A binder to this site has to cover nonpolar side chains on a set of β-strands while also accommodating the arginines and lysines around them, whose charges are costly to remove from water. The target is an EfeO-type cupredoxin-like domain-containing protein from an Actinomycetota bacterium, possibly a single domain of it, and the binder is an antibody Fv. The complexes described here are models, and every binding outcome is predicted from them rather than measured.

Target sequence: MFFVATRATLNISSTAFDKSRIVIARNGVLTIRNADRKPYVLTIGATPLTVRAKSSASLRLPQKGTFSIVCAKWPSLVATVVVK

Starting Fv: VH: QVQLVQSGAEVKKPGSSVKVSCKASGGNFSDYTFGWVRQAPGQGLEWVGSVDAEDGETNYARKFQGRVTITADKSSNIAYMELTSLRFEDTAVYYCARNEPLPLGNFWVLIDDVFAVWGQGTTVTVSS VL: QSALTQPPSASGSPGQSVTISCTGTYNDVEYVMVVSWYQQHAGKVPKLMIFENSFRPSGVPDRFSGSKSGNTASLTVSGLQAEDEADYYCSSDEDNTGHLVFGGGTKLTVL

Structure prediction before any mutation:
Amino acid sequence: MFFVATRATLNISSTAFDKSRIVIARNGVLTIRNADRKPYVLTIGATPLTVRAKSSASLRLPQKGTFSIVCAKWPSLVATVVVK
Amino acid sequence: QVQLVQSGAEVKKPGSSVKVSCKASGGNFSDYTFGWVRQAPGQGLEWVGSVDAEDGETNYARKFQGRVTITADKSSNIAYMELTSLRFEDTAVYYCARNEPLPLGNFWVLIDDVFAVWGQGTTVTVSS
Amino acid sequence: QSALTQPPSASGSPGQSVTISCTGTYNDVEYVMVVSWYQQHAGKVPKLMIFENSFRPSGVPDRFSGSKSGNTASLTVSGLQAEDEADYYCSSDEDNTGHLVFGGGTKLTVL
């Protein structure tokens, strides 16, 4: 890649992410925005994080690697974050 | 060092309005959500509302909907709360507060409406 | 306060453990309670002690611990010390509309 973003956004609406794959720089900031009126408990790698209804959470990703984003209750919510 | 410095105490008459400021220093102002929380004398904490400093999106407690306006001015690094049609029961200390990056597992997270940094509070007294 | 119920007071002796509860009344299959806890000493501003039910900000001693089961969250203060005497508030979403609410607060007295 000629560039690796230092900021990226992953939007949730209608129980779906707008992207299935995000590539971001080491120490980059991924923002997850939840437009739905229900919360989602996501597992990012092995770490749980709740994104509240009509709210956002941002993550700084310090380690290179590939991390899944999944939601046990809503299997349609799945994405991959590649940290380079 | 992150600091939130609020404007001074206000004495207001019923039916009037008050606008409280919250000057933020430290960090990039646009990255944060600013909340307003009040505390009446001898009472608990009550959330008034919040604003996302990047896009100005607000969320207000139902009790204050229609009477409160919360804004964030990126050019000055100041958040504001304006409360109109003041009543005696609006007498309280009004805090501004901000989220802050927090450690969660192997990540640092910034979560809306988790208030890690607080201003010193602004006393608003509504009296005749 | 309507959505989050805390006991108005709690007490313990130095060295003991005390648990403060926070119970939400909103029930929906698509709702998940997520709690933060704040400490407020008399005349001081609130301080965040716990977020995401059980995680501590940097600088908060590990004798403060949080847990959640269903719609009830608990803050446990172990090894009680005199400086733990304060008011404690939980906060969470009121429901699925993104509105935040605080519990009514619990005054912790160290005997």
């Amino acid at each position: 890649m000629f560039f690796v973003a230092t900021r990226a956004t992953l939007n949730i609406s209608s129980t779906a992410f707008d992207k299935s794959r995000i590539v971001i720089a080491r120490n980059g900031v991924l923002t997850i925005r939840n437009a739905d009126r229900k919360p989602y408990v996501l597992t990012i790698g092995a770490t749980p994080l709740t994104v509240r209804a009509k709210s956002s959470a941002s993550l700084r990703l310090p380690q290179k690697g590939t991390f899944s984003i999944v939601c046990a209750k809503w299997p349609s919510l799945v994405a991959t974050v590649v940290v380079k | 060092q992150v600091q939130l410095v609020q404007s001074g105490a206000e004495v207001k008459k019923p039916g009037s309005s008050v606008k409280v400021s919250c000057k933020a220093s430290g960090g990039n102002f646009s990255d944060y959500t600013f909340g307003w929380v009040r505390q009446a004398p001898g009472q608990g904490l009550e959330w008034v509302g919040s604003v996302d400093a990047e896009d100005g999106e607000t969320n207000y407690a139902r009790k204050f909907q229609g009477r409160v306006t919360i804004t964030a001015d990126k050019s000055s690094n100041i958040a504001y709360m304006e409360l109109t049609s003041l009543r005696f029961e609006d007498t309280a200390v009004y805090y501004c507060a901000r989220n802050e990056p927090l450690p969660l597992g192997n990540f640092w997270v910034l979560i809306d409406d988790v208030f890690a940094v607080w201003g010193q509070g602004t006393t608003v007294t509504v009296s005749s | 306060q309507s959505a989050l119920t805390q006991p108005p007071s709690a007490s313990g002796s130095p060295g003991q453990s005390v648990t403060i509860s926070c119970t939400g009344t909103y029930n929906d299959v698509e709702y998940v309670m997520v709690v933060s806890w704040y400490q407020q000493h008399a005349g001081k501003v609130p301080k965040l002690m716990i977020f995401e039910n059980s995680f501590r900000p940097s600088g908060v001693p590990d004798r403060f611990s949080g847990s959640k089961s269903g719609n009830t969250a608990s803050l446990t203060v172990s090894g009680l010390q005199a400086e733990d005497e304060a008011d404690y508030y939980c906060s969470s979403d009121e429901d699925n509309t993104g509105h935040l609410v605080f519990g009514g607060g619990t005054k912790l007295t160290v005997l």

The prefixes H: and L: mark the antibody's heavy and light chains, and unprefixed residues belong to the target. Numbering is sequential along each chain. At the start, CDR-H3 forms backbone hydrogen bonds with S58 and R60 and lays nonpolar side chains over I44, T47, L49, L59 and L61. The light chain reaches R37, K38, P39 and T50, and both chains contribute an aspartate to R52. Each round mutates the incumbent, the best design so far, and is compared with it.

Round 1 makes L:Y31A in CDR-L1, where the tyrosine only grazes P39. Computed binding goes down. The alanine has no steady contact, L:V29 loses its hydrogen bond to K73, and L:E30 switches its salt bridge from K38 to K73. These shifts suggest that a large side chain here helps position the loop. The starting design remains the incumbent.

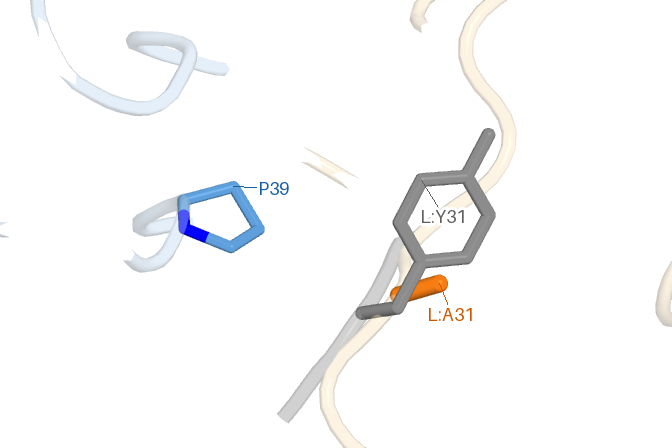
L:Y31A near P39, with the old side chain in gray, the new one in orange and the target in blue. Each close-up shows one of several predicted models, with close polar atoms joined by dashes; the description keeps to bonds found in a majority of the models.

Round 2 tests L:N96G, at a CDR-L3 asparagine resting against R37 and K38. The variant comes out far behind in the prediction and is dropped. Glycine merely brushes R37 and A53, and new contacts between L:E52 and T50 do not compensate. Removing the side chain probably costs both packing and loop rigidity.

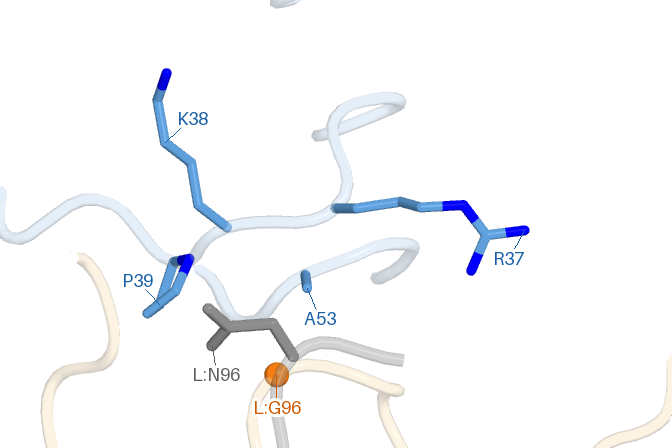
L:N96G with R37, K38, P39 and A53.

Round 3 combines L:Y31L+L:V34Q in CDR-L1, replacing the tyrosine near P39 and a valine that lies against T50. The pair scores far below the incumbent and is discarded. The model cannot place this variant reliably on the target, so there are no contacts to interpret, and this round alone cannot divide the blame.

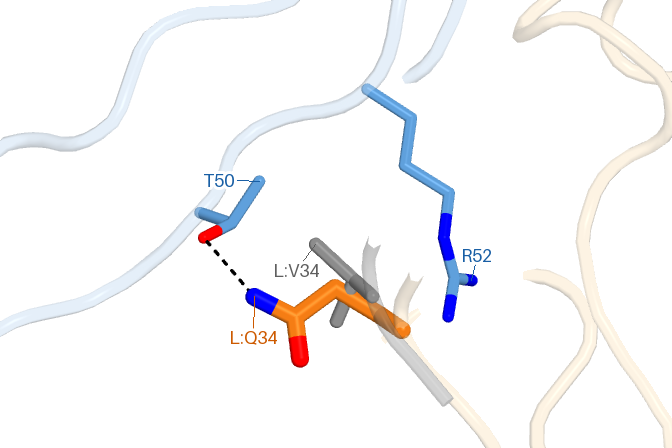
L:V34Q with T50 and R52.

In round 4, H:D55E+L:D93N changes a CDR-H2 aspartate at the fringe of R33 and a CDR-L3 aspartate that packs and forms a salt bridge with R52. This is a much poorer predicted binder, and the incumbent stays. H:E55 finds no steady partner. L:N93 still packs against R52 and hydrogen bonds to it, but is uncharged, and the H:D113 salt bridge to R52 also disappears. A disturbed arrangement around the arginine may be responsible, although neither mutation is tested alone.

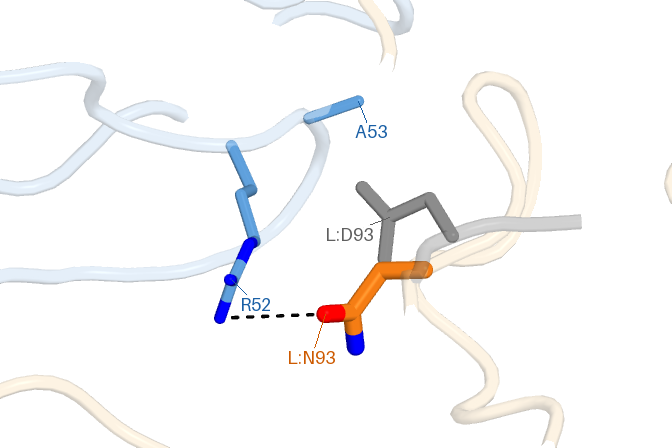
L:D93N with R52 and A53.

Round 5 takes L:V34Q by itself, again replacing the valine against T50. The mutation is predicted to be harmful and is not kept. Glutamine preserves the packing and adds a hydrogen bond to T50, but that bond may not repay the cost of confining a flexible, polar side chain. The loss is smaller than in round 3, suggesting that L:Y31L adds to the penalty there.

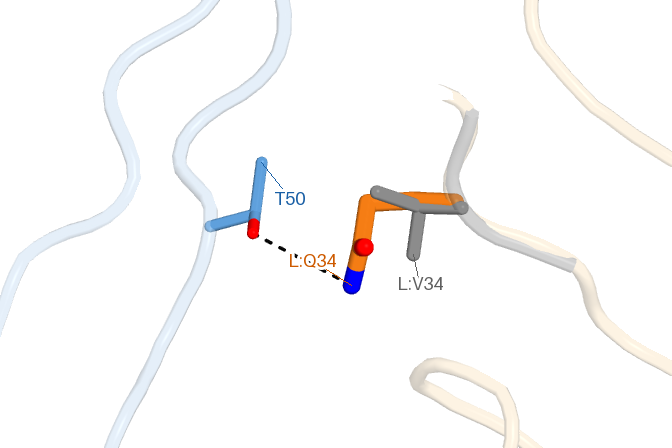
L:V34Q beside T50.

Round 6 introduces H:L104M+L:G98A. The CDR-H3 leucine covers T47 and L49, while the CDR-L3 glycine only skims R52 and A53. Computed binding goes down sharply, and both mutations are rejected. Methionine retains the leucine's partners, L:A98 has no steady contact, and H:D112 loses its backbone hydrogen bond to R52. The alanine's methyl group might distort CDR-L3, but its effect cannot be separated from that of the methionine.

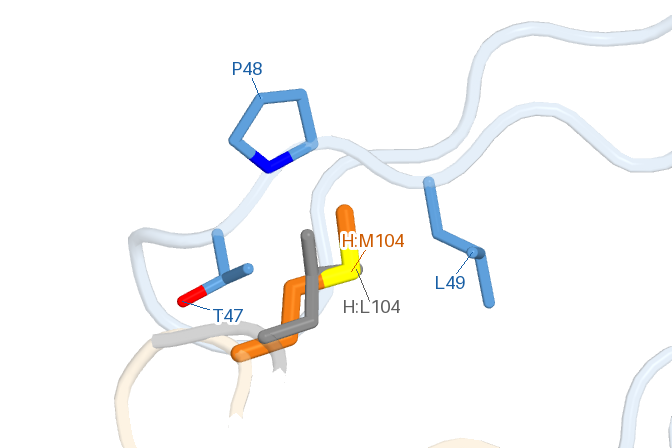
H:L104M with T47, P48 and L49.

Round 7 makes L:D93P, at the aspartate that packs against R52 and pairs with its charge. The variant comes out ahead in the prediction and becomes the incumbent. Proline still lies against R52, which now also contacts L:V34 and forms a salt bridge with L:E52, while L:D95 reaches P39. Some contacts lapse, including the H:D31 salt bridge to R7 and the H:D112 backbone bond to R52. Proline probably restrains CDR-L3 in a useful shape, with the glutamate taking over the charge pairing.

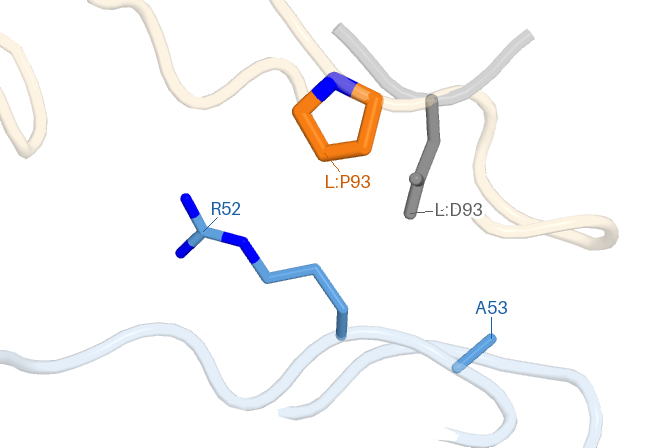
L:D93P with R52 and A53.

Round 8 applies H:W108D+H:D112P to CDR-H3. The tryptophan lies on R60 and shares a backbone hydrogen bond with it, and the aspartate by now only grazes S55 and S56. The pair scores above the incumbent and is carried forward. H:D108 keeps both interactions with R60 and adds a salt bridge, H:P112 settles against S56, and H:I111 gains contact with R52. On this evidence, either the new charge pair or a stiffer loop could account for the gain.

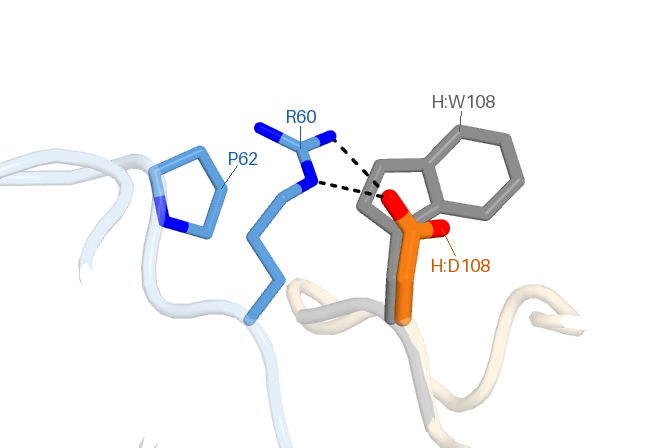
H:W108D with R60 and P62.

Round 9 tries H:D108S, replacing the aspartate that meets R60 through packing, a salt bridge and the backbone. The change is predicted to be harmless but brings no gain, so aspartate stays. Serine retains only the backbone hydrogen bond, and H:F107 and H:V109 lose touch with T47 and L59, respectively. The salt bridge appears dispensable, perhaps because water solvates these charges about as well as they stabilize each other.

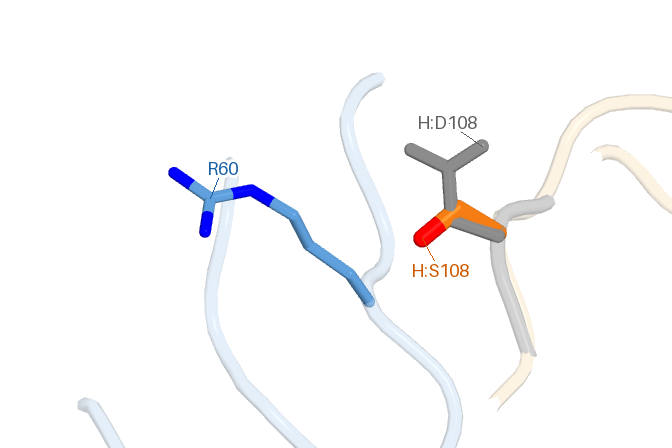
H:D108S beside R60.

Round 10 makes H:P112R, at the proline resting on S56. The result is a far poorer predicted binder, and proline is retained. Arginine makes only glancing contact with R52, S55 and S56, and H:I111 comes away from R52. The mutation removes a backbone restraint and brings a positive charge near a target arginine, and both probably count against it.

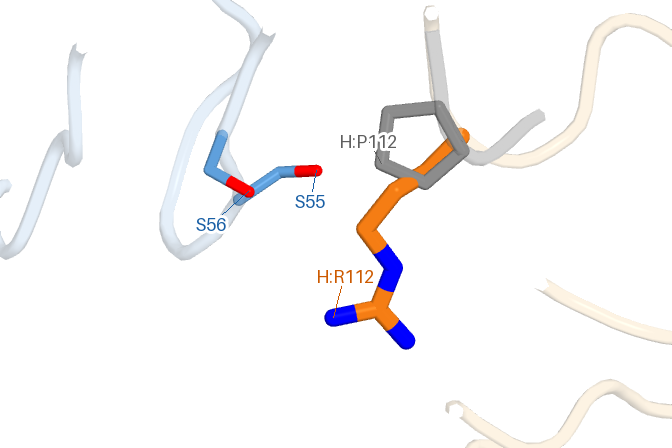
H:P112R with S55 and S56.

Round 11 pairs H:D113L+L:Y31F. The CDR-H3 aspartate packs and forms a salt bridge with R52, and the tyrosine now rests on P39. Together they are predicted to be harmful, and neither is kept. The new side chains have no steady contacts, and R52 also loses H:I111, L:V34 and L:E52. This suggests that the aspartate holds the arginine in place for its other partners, though the missing tyrosine hydroxyl may contribute.

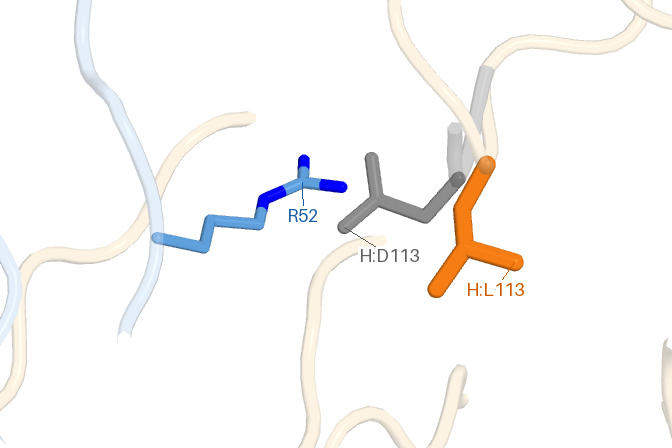
H:D113L beside R52.

Round 12 is the reversion H:D108W, at the aspartate paired with R60. Computed binding is about unchanged, and the incumbent stands. Tryptophan keeps the backbone bond and the packing on R60 without a salt bridge, while H:V109 leaves L59. Aspartate, serine and tryptophan thus perform alike here. Because this variant is also the round 7 design plus H:D112P alone, it points to the proline as the source of the round 8 gain.

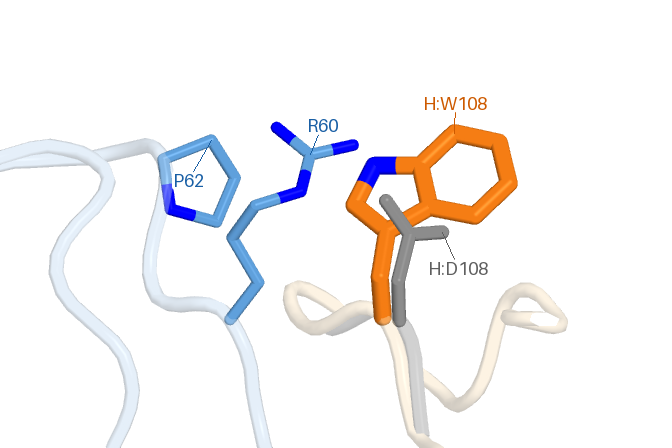
H:D108W with R60 and P62.

Round 13 tests H:L110M in CDR-H3, where the leucine makes a backbone hydrogen bond with S58. The variant scores level with the incumbent and is not adopted. Methionine makes the same bond, as expected of an interaction that does not involve the side chain.

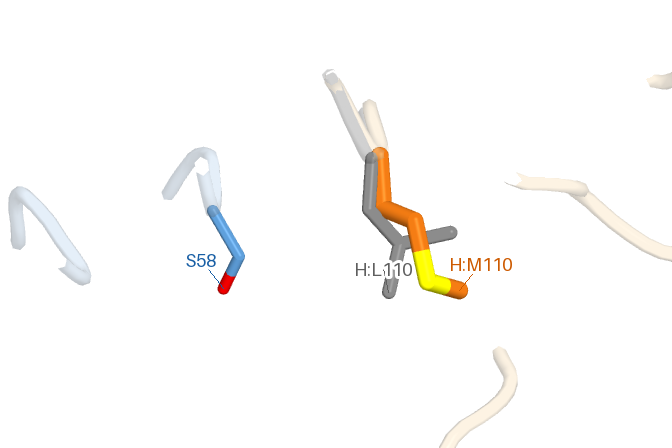
H:L110M beside S58.

Round 14 introduces H:F107R, at the CDR-H3 phenylalanine nestled among I44, T47, L59 and L61. It comes out behind in the prediction and is set aside. Arginine hydrogen bonds to the I44 backbone and lies along L61 and F67, but gives up the packing on I44, T47 and L59, and H:I111 loses R52. A charged group is probably a poor substitute on this largely nonpolar patch.

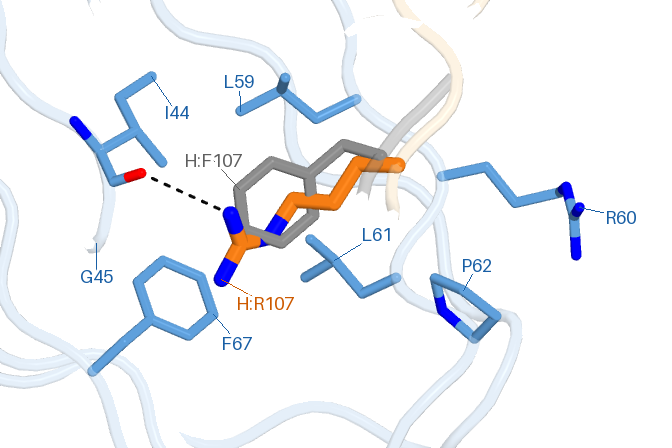
H:F107R with I44, L59, L61 and F67.

Round 15 makes L:P93T, at a proline that in the current model only brushes R52. Computed binding goes down, so proline stays. Threonine packs against R52 and L:E30 gains contact with W74, but H:I111 loses L49. Since closer contact with the arginine does not help, proline's advantage more likely lies in the backbone shape it imposes.

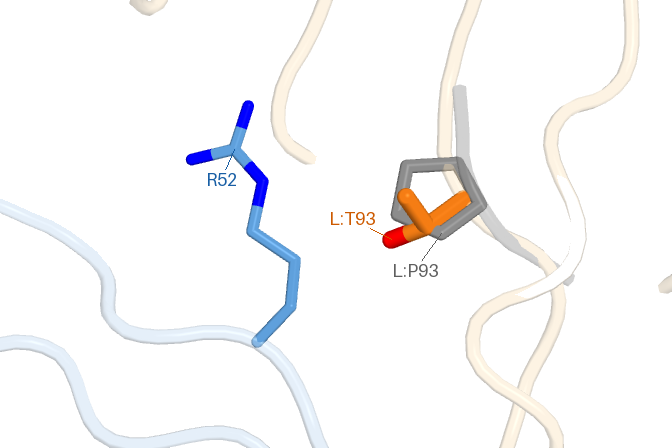
L:P93T beside R52.

Round 16 tries H:F107H, again replacing the ring that touches I44, T47, L59 and L61. This variant scores far below the incumbent and is rejected. Histidine holds on to L61 alone, and H:I111 again loses R52. An aromatic ring is apparently not enough if it is smaller and more polar. Histidine may fare worse than arginine because it lacks the reach to find alternative partners.

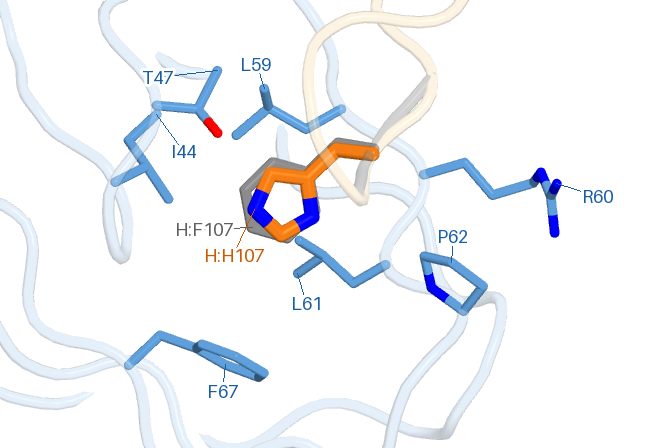
H:F107H with I44, T47, L59 and L61.

Round 17 combines H:F107M+L:Y31H, changing the same phenylalanine and the tyrosine on P39. The pair is predicted to be harmless, with no advantage, and the incumbent is unchanged. Methionine preserves the contacts with I44, T47, L59 and L61, whereas L:H31 has no steady contact. Unless the two effects offset each other, nonpolar bulk matters more than aromaticity at H:107, and L:31 can do without touching P39.

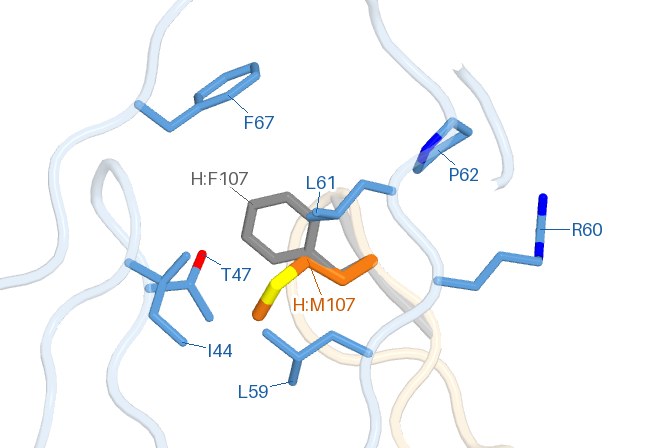
H:F107M with I44, T47, L59 and L61.

Round 18 makes H:P101W, at a CDR-H3 proline with no steady target contact. The variant is a better predicted binder and becomes the incumbent. Tryptophan spreads across V29, S58, L59 and R60, while H:D108 stops packing on R60 and H:V109 leaves L59. The broad indole ring probably covers enough additional strand surface to outweigh those losses.

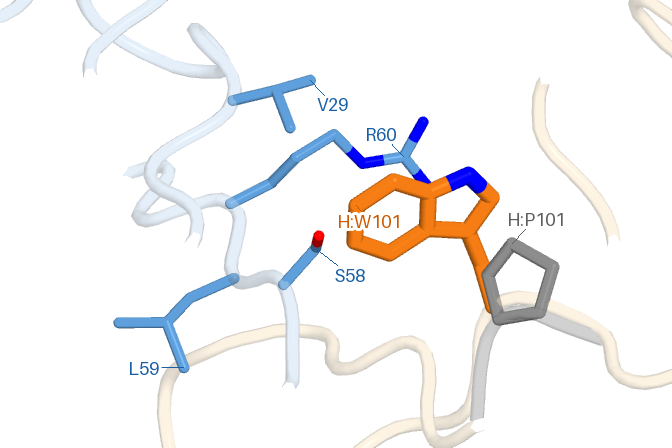
H:P101W with V29, S58, L59 and R60.

The best design overall carries H:P101W+H:W108D+H:D112P+L:D93P. It comes out far ahead of the starting Fv in the prediction, and its interface is modeled with confidence.

Final Fv: VH: QVQLVQSGAEVKKPGSSVKVSCKASGGNFSDYTFGWVRQAPGQGLEWVGSVDAEDGETNYARKFQGRVTITADKSSNIAYMELTSLRFEDTAVYYCARNEWLPLGNFDVLIPDVFAVWGQGTTVTVSS VL: QSALTQPPSASGSPGQSVTISCTGTYNDVEYVMVVSWYQQHAGKVPKLMIFENSFRPSGVPDRFSGSKSGNTASLTVSGLQAEDEADYYCSSPEDNTGHLVFGGGTKLTVL

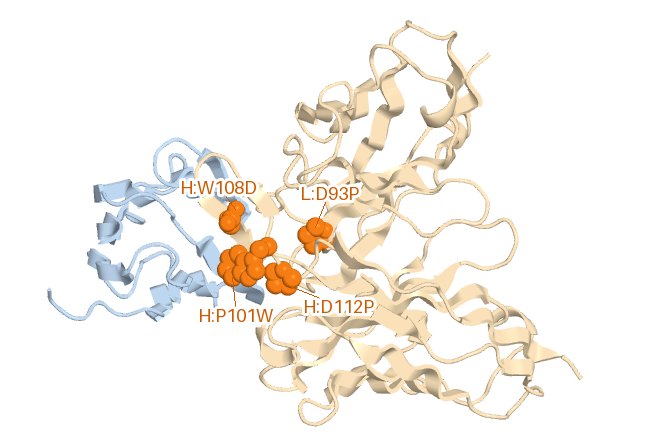
The final complex, with the target in pale blue, the binder in pale orange and the side chains that differ from the start as orange spheres.

For this target, the predictions favor a CDR-H3 that pairs its backbone with S58 and R60 and covers the neighboring strands with nonpolar side chains. They favor tryptophan at H:101 over V29 and S58 to R60, and phenylalanine, or probably methionine, at H:107 among I44, T47, L59 and L61. H:L104, H:V109 and H:I111 complete the cover around L49. The backbone-bonding positions are more permissive, with H:108 accepting aspartate, serine or tryptophan and H:110 leucine or methionine.

Around R52, the predictions favor prolines at L:93 and H:112, probably for the loop shapes they set, and a compact valine at L:34. The best design pairs the arginine with H:D113 and L:E52, although neither is tested on its own. Changes to avoid are polar or charged residues at H:107, arginine at H:112, glutamine at L:34, threonine at L:93, and truncation of L:Y31 to alanine or L:N96 to glycine. An added hydrogen bond or salt bridge does not reliably raise computed binding here, and the gains appear to come from nonpolar coverage and restrained loops.